Substitutions in a minibinder designed against a Flavobacterium 2'-5' RNA ligase

The target was a 2'-5' RNA ligase from Flavobacterium, or possibly one domain of it. The binding site was a largely helical surface with adjoining loops. All structures and binding effects described here were computed, and none was measured.

Target sequence: MEQYSFAICPPPYIIGQVKDMKQQLRNALGKRFGSVNSDAHVTFNVFRCDARELESRIKAVQLFCGQVGSKEIRFDGYGNYPNGAFFLSPDKDATIYIRYIMGVFHKMHAAFASKKSEDPHMSIARQLSSGELETAKELFSGVPDLVFDCDRISLRRFNHSRMQYDVVADFVFSGFRTEGEEQLSLEL

Starting binder, 64 residues: NEEELLEFLKLIFEDDKLWEEFLAFIKEYRRKYGPRVPLEEILAAFFEKNKDYFYKVRRERRRQ

Predicted complex (target, then binder):
């Protein structure tokens, strides 16, 4: 039994930009916080399974990837929750796209137990106090502009030695890319 | 019903031969009826083709 996650993992230059944001916040707070060491990602699910079940989940992801097309996406905002989460938010078009492909993904995986994500975001920090959250809002007061081609979903495995996820496989989207954002729909 | 279709889809993922048959069925179905036919329709058609096998496997698993 291992712990896994399917996620959109952005290219290294986006990971680097988010890493810089995490380090700026760490310096401003003078302390570590949740997610400070994680690479940027958009989580679709988290689950535990054995190797046999993982093979079946990989087939479900392969089927999913055949039904969705790639899209250039933009993160242009920040968000937070009262529970201490602070994160990058996608723009309107990226939100529509990511929510749609998350919906398709979750329908394809409905027979498998998972902790699902349905609100797309890329975490900067978790478990900030209210004062720390105010510091984050002041530090990141501008309009961010992170743009990348969303063309794959990654399988990640939790690495207990590093206490971080490692990317262990990538699955490239190969579905139809349509004019005006229209795609072949995958419904169950 | 939807529960049976999801159970069948899981069976497709667990059975390498059925998986390969399903991939081939999708390709042929879309060649015949259009490239944009939704996967849900294709799965329902594939389920009907394999219904006897599905119920046989389900009976075996529920006995165990």
């Amino acid at each position: 039994m291992e712990q896994y996650s399917f996620a959109i993992c952005p290219p290294p230059y986006i990971i680097g930009q988010v890493k810089d944001m995490k380090q700026q916040l760490r310096n401003a707070l003078g302390k570590r916080f949740g997610s400070v060491n994680s690479d940027a990602h958009v989580t679709f699910n988290v689950f535990r399974c054995d190797a046999r079940e993982l093979e079946s989940r990989i087939k479900a992801v392969q089927l999913f990837c055949g039904q969705v097309g790639s899209k250039e996406i933009r993160f242009d905002g920040y968000g937070n929750y009262p529970n201490g989460a602070f994160f990058l938010s996608p723009d309107k078009d990226a939100t529509i796209y990511i929510r749609y492909i998350m919906g398709v993904f979750h329908k394809m995986h409905a027979a498998f137990a998972s902790k699902k994500s349905e609100d797309p975001h890329m975490s900067i920090a978790r478990q900030l106090s209210s004062g720390e959250l105010e510091t984050a809002k002041e530090l990141f007061s501008g309009v961010p502009d992170l743009v990348f081609d969303c063309d794959r979903i990654s399988l990640r495995r939790f690495n207990h030695s590093r206490m971080q996820y490692d990317v262990v496989a990538d699955f490239v989207f190969s579905g139809f890319r349509t004019e005006g954002e229209e795609q072949l729909s995958l419904e169950l | 019903n939807e529960e049976e279709l999801l159970e069948f889809l899981k069976l497709i993922f667990e059975d390498d031969k059925l998986w390969e048959e399903f991939l081939a069925f999708i390709k042929e179905y879309r060649r015949k009826y259009g490239p944009r036919v939704p996967l849900e329709e294709i799965l329902a058609a594939f389920f009907e083709k394999n219904k006897d096998y599905f119920y046989k496997v389900r009976r075996e698993r529920r006995r165990q």

In the starting model, the binder's first helix lay against target Ser56, Lys59, Ala60, Leu63 and the Ala110–Phe112 loop. Its second helix met Lys59, Leu63 and Gln67, and its third met Leu63, Gln67 and Met108. Below, substituted residues belong to the binder and their contact partners to the target. Each variant was made from, and compared with, the best design so far.

The first variant combined Leu6→Gln, Trp19→Tyr and Ile26→Leu. Leu6, in the first helix, had packed against Ala110; in the second helix, Trp19 had rested on Lys59 and Ile26 had grazed Leu63. The variant was predicted to engage the target more strongly than the starting design, and all three substitutions were kept. Each new residue retained its predecessor's partner. Binder Lys10 gained a hydrogen bond to the Ala111 backbone and binder Pro35 reached Phe176, while binder Phe13 lost a backbone hydrogen bond to Lys59. No single substitution could be credited.

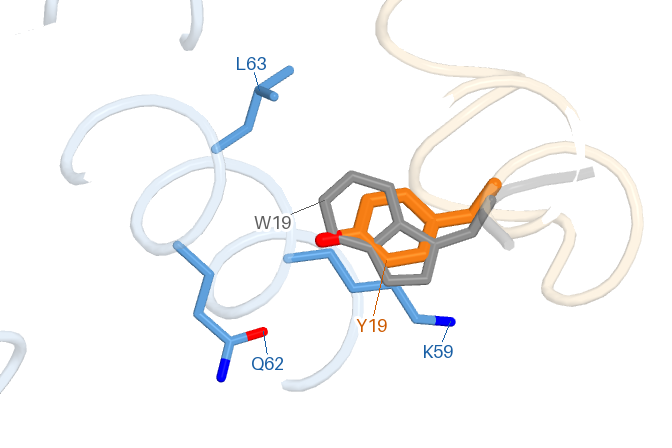
Trp19→Tyr beside target Lys59, Gln62 and Leu63, with the old side chain gray, the new one orange and target residues blue. In every panel, a dashed line is a polar contact in that particular model; some don't hold up in repeat predictions, and the text doesn't count them.

Leu9→Tyr was paired with Leu39→Tyr. Leu9, in the first helix, had touched Met108, and Leu39, in the third, had packed against Leu63, Gln67, Met108 and Leu188. The prediction was a probable improvement, and both were carried forward. Tyr9 added His109, while Tyr39 kept the leucine's partners and formed a backbone-to-backbone hydrogen bond with Glu187. Binder Gln6 and Glu40 gained a hydrogen bond and a salt bridge, respectively, with Lys107, although binder Lys10 lost its bond to Ala111. The larger rings may have covered this mostly nonpolar surface more fully.

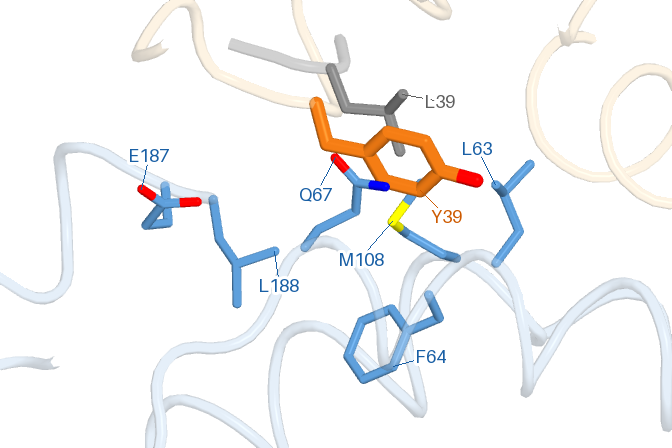
Leu39→Tyr with target Leu63, Phe64, Gln67, Met108, Glu187 and Leu188.

Lys10→Ile, Pro38→His and Tyr39→Phe were introduced together. Lys10 had packed against Ala111 and Phe112, the loop residue Pro38 had brushed Ser185 through Leu188, and Tyr39 had covered the patch around Leu63 and Met108. The models indicated a large loss in affinity, and the set was dropped. Ile10 and Phe39 preserved the earlier contacts, and His38 grazed only Glu187. Binder Tyr9 lost His109 and binder Leu23 lost Leu63, but these modest changes did not clearly explain so large a decline.

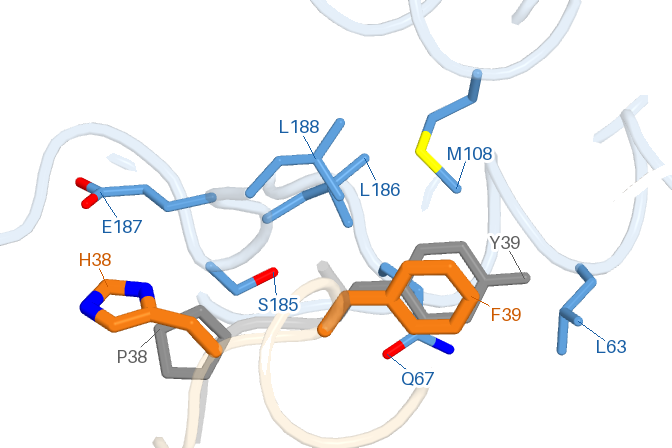
Tyr39→Phe and Pro38→His with target Leu63, Gln67, Met108 and Ser185 through Leu188.

Lys10→Arg was tested with Ala44→Lys. Lys10 had lain against Ala111 and Phe112, whereas Ala44, in the third helix, had no steady contact. The binder was now predicted to hold the target more tightly, and both substitutions were retained. Arg10 kept the packing and added a salt bridge to Glu53 and a hydrogen bond to the Ala111 backbone. Lys44 made no steady contact either. Arginine, whose broad guanidinium group can serve several acceptors at once, was thus the likelier contributor, though it was not tested alone.

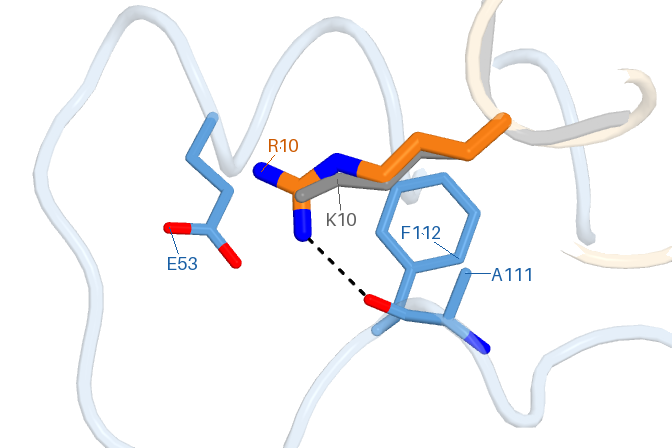
Lys10→Arg with target Glu53, Ala111 and Phe112.

Tyr9→Phe and Tyr39→Phe removed the hydroxyl from each ring. Tyr9 had contacted Met108 and His109, and Tyr39 now lay against Leu63, Phe64, Gln67, Met108 and Leu188. This variant was predicted to bind much less strongly and was discarded. Phe9 exchanged His109 for Leu63, Phe39 lost Phe64 and Gln67, and binder Gln6 lost its bond to Lys107. One or both hydroxyls may have helped seat the rings near polar neighbors, although neither had a modelled hydrogen bond.

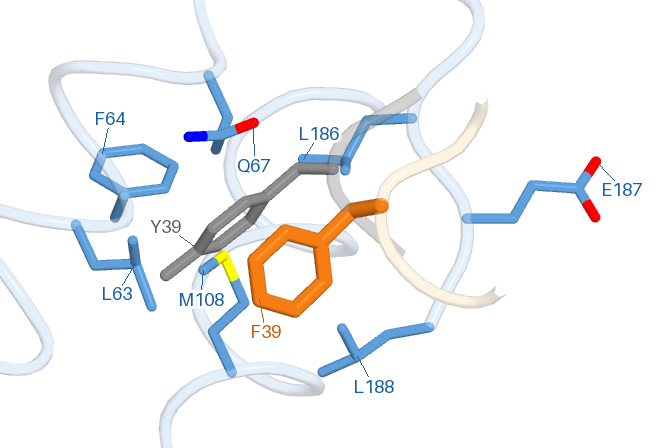
Tyr39→Phe with target Leu63, Phe64, Gln67, Met108 and Leu186 through Leu188.

Asp16→Glu and Leu23→Ile both fell in the second helix, where Asp16 had formed a salt bridge with Lys59 and Leu23 had packed against Leu63. The computed effect was probably neutral, and the best design so far was unchanged. Glu16 maintained the salt bridge and Ile23 the packing, suggesting that these positions tolerated a change of shape when charge and hydrophobicity were conserved.

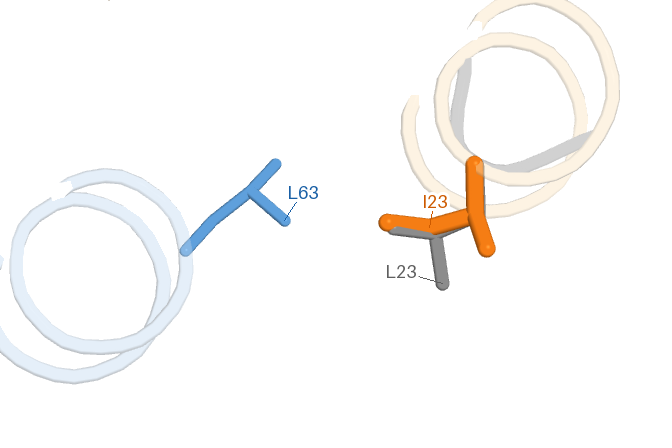
Leu23→Ile with target Leu63.

Another variant carried Pro35→Glu, Tyr39→Ala and Glu40→Asp. Pro35, in the loop, had rested on Phe176, Tyr39 had spanned the Leu63–Met108 patch, and Glu40 had paired with Lys107. The prediction pointed to a severe loss in affinity, and the variant was rejected. No reliable bound arrangement was obtained, so new contacts could not be assigned. Removing the large ring was a plausible cause, as were loosening the loop and shortening the acidic side chain.

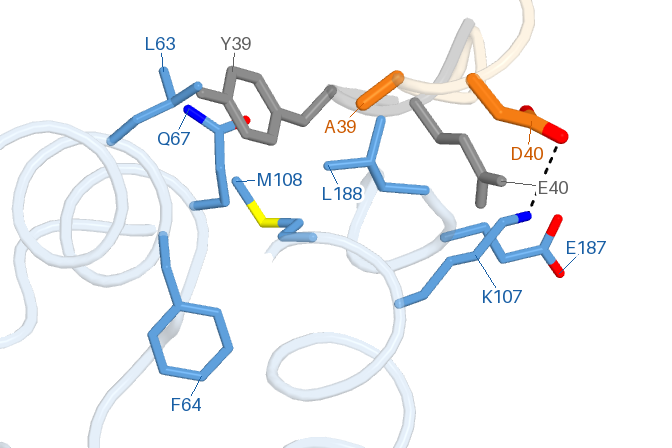
Tyr39→Ala and Glu40→Asp with target Leu63, Phe64, Gln67, Lys107, Met108, Glu187 and Leu188.

Arg10→Lys was combined with Phe13→Leu. Arg10 had linked Glu53 to Ala111 and Phe112, and Phe13, one turn along, had packed against Ser56, Lys59, Ala60 and Leu63. The resulting binder was predicted to hold on far more loosely and was not kept. Lys10 only grazed Ala111, and Leu13 touched Phe112 in place of Leu63. Binder Gln6 lost Lys107 and Ala110, and binder Tyr9 lost His109. New contacts from binder Tyr19 to Gln62 and Leu63 apparently did not offset this change in the first helix's fit.

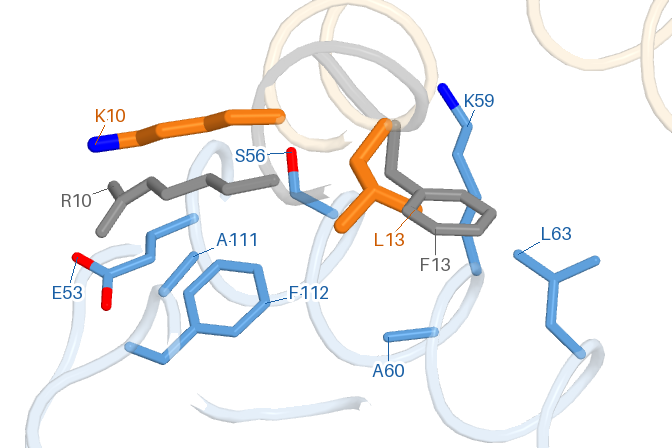
Phe13→Leu and Arg10→Lys with target Glu53, Ser56, Lys59, Ala60, Leu63, Ala111 and Phe112.

Phe13→Ile was made with Glu14→His. Phe13 had lain along the target helix from Ser56 to Leu63, while Glu14 had scarcely reached Ser56. Predicted engagement was much weaker, and neither was adopted. Ile13 lost Ser56 and Leu63 while gaining Phe112, and His14 packed against Ser56 and Phe112. The binder shifted, again breaking the contacts of its Gln6 and the contact of its Tyr9 with His109. A smaller side chain at position 13 may have let the helix settle differently.

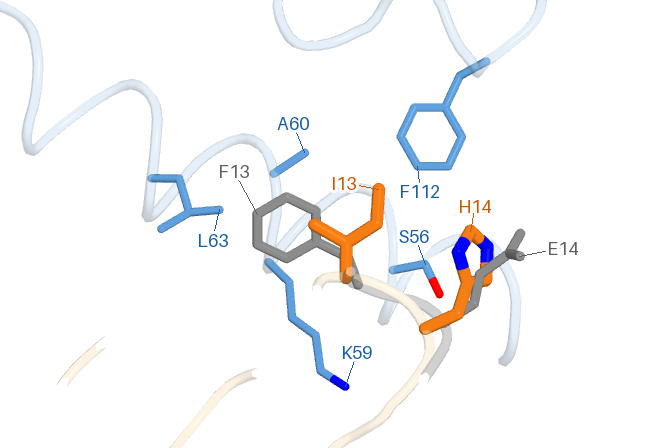
Phe13→Ile and Glu14→His with target Ser56, Lys59, Ala60, Leu63 and Phe112.

Arg10→Met accompanied Pro38→Arg. Arg10 had bonded to Glu53 and Ala111, and Pro38 had lightly touched Leu186 through Leu188. A large impairment was predicted, and the pair was set aside. The binder could not be placed with confidence. Methionine lacks arginine's polar tip, and replacing proline may have freed the loop before the third helix, but the two effects could not be separated.

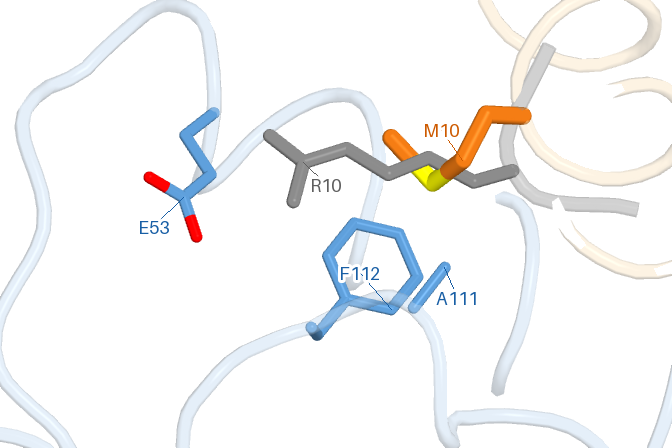
Arg10→Met with target Glu53, Ala111 and Phe112.

Glu7→Asp and Leu26→Glu altered residues with only glancing contacts, Glu7 with Ala111 and Leu26 with Leu63 and Gln67. Computed affinity fell sharply, with no dependable model of the complex, and both were dropped. The earlier contacts offered little explanation. Glu26 may have brought a charge too near Leu63 or disturbed the binder's own core, and aspartate is a poorer helix former than glutamate.

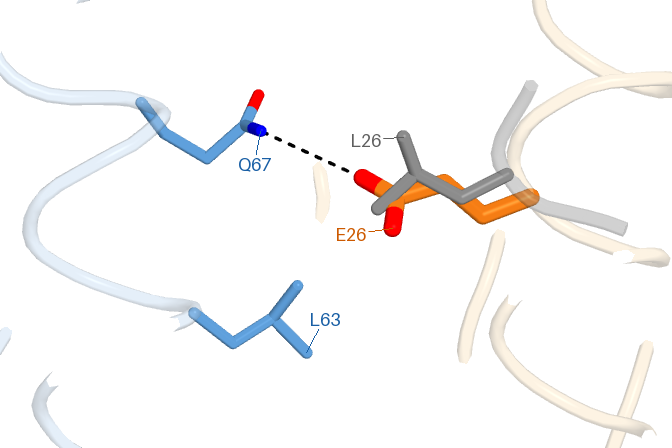
Leu26→Glu with target Leu63 and Gln67.

Glu2→Asp was paired with Arg10→Tyr. Glu2, at the start of the first helix, had formed a salt bridge with Lys107, and Arg10 one with Glu53. The variant was predicted to hold about as tightly as the best design so far, which stayed in place. Asp2 merely brushed Lys107. Tyr10 packed against Ala111 and Phe112 without arginine's polar bonds, and binder Phe13 gained Phe112. Neither salt bridge therefore seemed essential, perhaps because aromatic packing compensated.

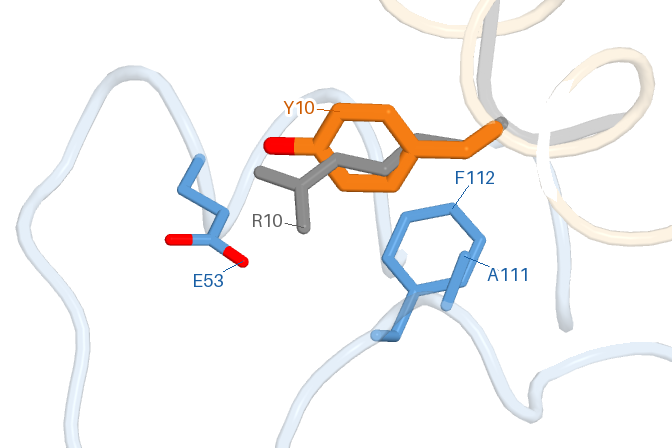
Arg10→Tyr with target Glu53, Ala111 and Phe112.

Pro38→Val and Tyr39→Leu changed the junction of the loop and third helix. Pro38 had skimmed Leu186 through Leu188, and Tyr39 had contacted Leu63, Phe64, Gln67, Met108 and Leu188. The variant was expected to engage the target far less strongly and was discarded. Val38 grazed only Glu187, while Leu39 retained just Gln67 and Met108. Leucine was probably too small to span the patch, although loss of the proline may have contributed.

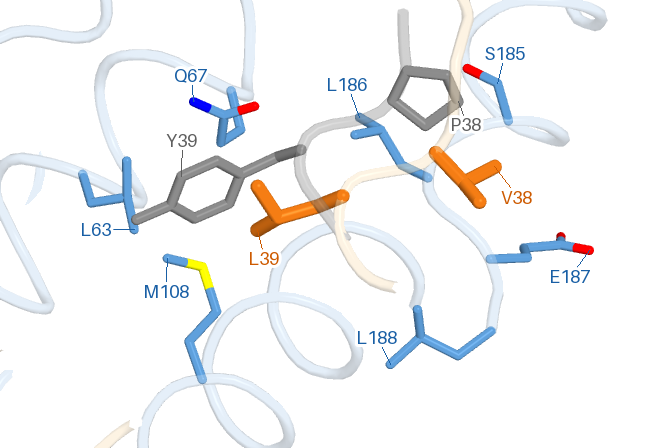
Tyr39→Leu and Pro38→Val with target Leu63, Gln67, Met108 and Ser185 through Leu188.

Glu2→Trp was tested with Tyr9→Leu. Glu2 had paired with Lys107, and Tyr9 had packed against Met108 and His109. The models indicated a marked impairment, and neither was kept. Trp2 only brushed Ala110, Leu9 lost His109, and the binder moved, with its Leu23 and Tyr39 both leaving Leu63. Weaker support along Lys107–His109 may have unsettled the rest of the interface.

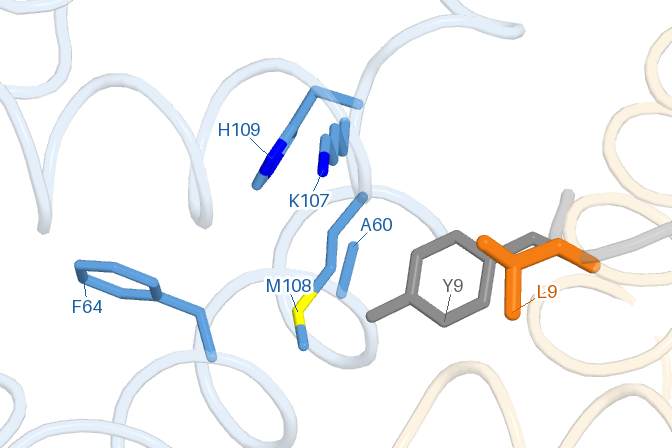
Tyr9→Leu with target Ala60, Phe64, Lys107, Met108 and His109.

Phe13→Leu and Tyr39→Leu replaced two rings that had both contacted Leu63, the first alongside Ala60 and the second alongside Phe64. A large loss in affinity was predicted, and the variant was rejected. Neither leucine reached Leu63, and Leu39 also lost Phe64. The binder shifted and its Gln6 lost Lys107 and Ala110, suggesting that hydrophobicity alone could not replace the reach of the rings.

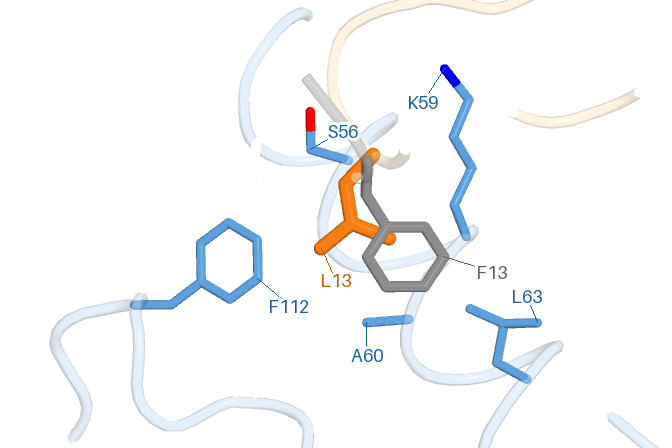
Phe13→Leu with target Ser56, Lys59, Ala60, Leu63 and Phe112.

Arg30→Ile was combined with Tyr39→Lys. Arg30, in the second helix, had hydrogen-bonded to Gln67, which also bordered Tyr39. The predicted hold was far looser, with no trustworthy bound position, and the pair was not adopted. Isoleucine could not supply that hydrogen bond, and lysine would have placed a charge against a mostly nonpolar patch; either could have been responsible.

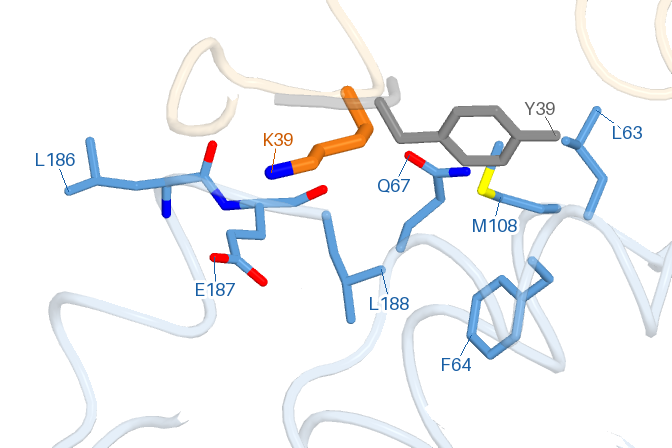
Tyr39→Lys, laid onto the earlier design's pose, with target Leu63, Phe64, Gln67, Met108 and Leu186 through Leu188.

Phe13→Leu was also paired with Arg36→Gly. Phe13 had stretched from Ser56 to Leu63, and the loop residue Arg36 had rested on Phe176. Binding was predicted to be much weaker, and the variant was dropped. Gly36 made no steady contact, Leu13 again traded Leu63 for Phe112, and the binder shifted. Gln6 and Tyr9 of the binder lost the same contacts in every variant altered at position 13, which implicated the missing ring, though it was never removed alone.

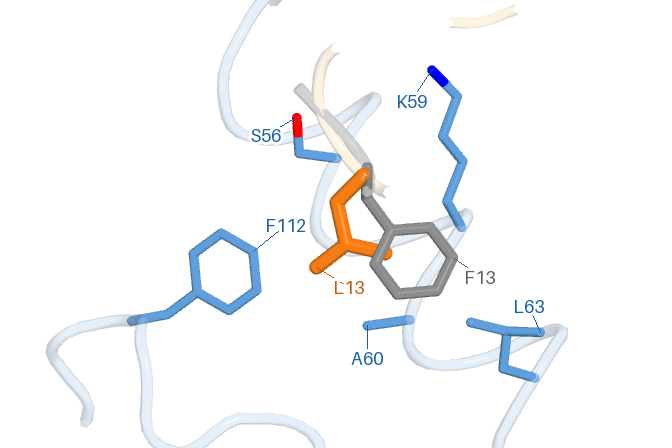
Phe13→Leu beside target Ser56, Lys59, Ala60, Leu63 and Phe112.

The best design overall was the fourth variant, carrying Leu6→Gln, Tyr in place of Leu9, Trp19 and Leu39, and the substitutions Lys10→Arg, Ile26→Leu and Ala44→Lys. It was predicted to bind far better than the starting design, and its interface was modelled with confidence.

Final sequence: NEEELQEFYRLIFEDDKLYEEFLAFLKEYRRKYGPRVPYEEILKAFFEKNKDYFYKVRRERRRQ

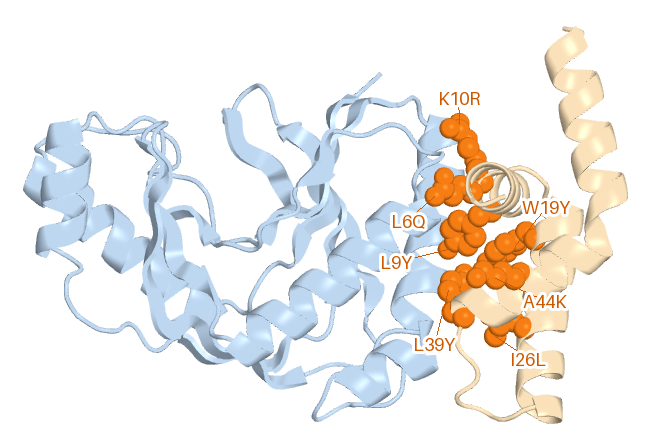
The final complex, with the target pale blue, the binder pale orange and side chains that differ from the start shown as orange spheres.

The predictions favored three aromatic anchors on the binder: Tyr9 against target Met108 and His109, Phe13 along Ser56 to Leu63, and Tyr39 across Leu63, Phe64, Gln67, Met108 and Leu188. Position 10 suited arginine, which reached Glu53 and the Ala111 backbone, with tyrosine an apparent alternative. Around these, the favored design offered nonpolar binder residues 22 and 23 to Leu63, acidic residues to Lys59 (position 16) and Lys107 (positions 2 and 40), and hydrogen-bonding Gln6 and Arg30 to the Lys107 backbone and Gln67. Although substitutions were always tested in groups, the predictions argued against shrinking the anchors, exchanging the anchor tyrosines for phenylalanine, placing a charge at position 26 or 39, and replacing binder Pro35, Arg36 or Pro38 in the loop.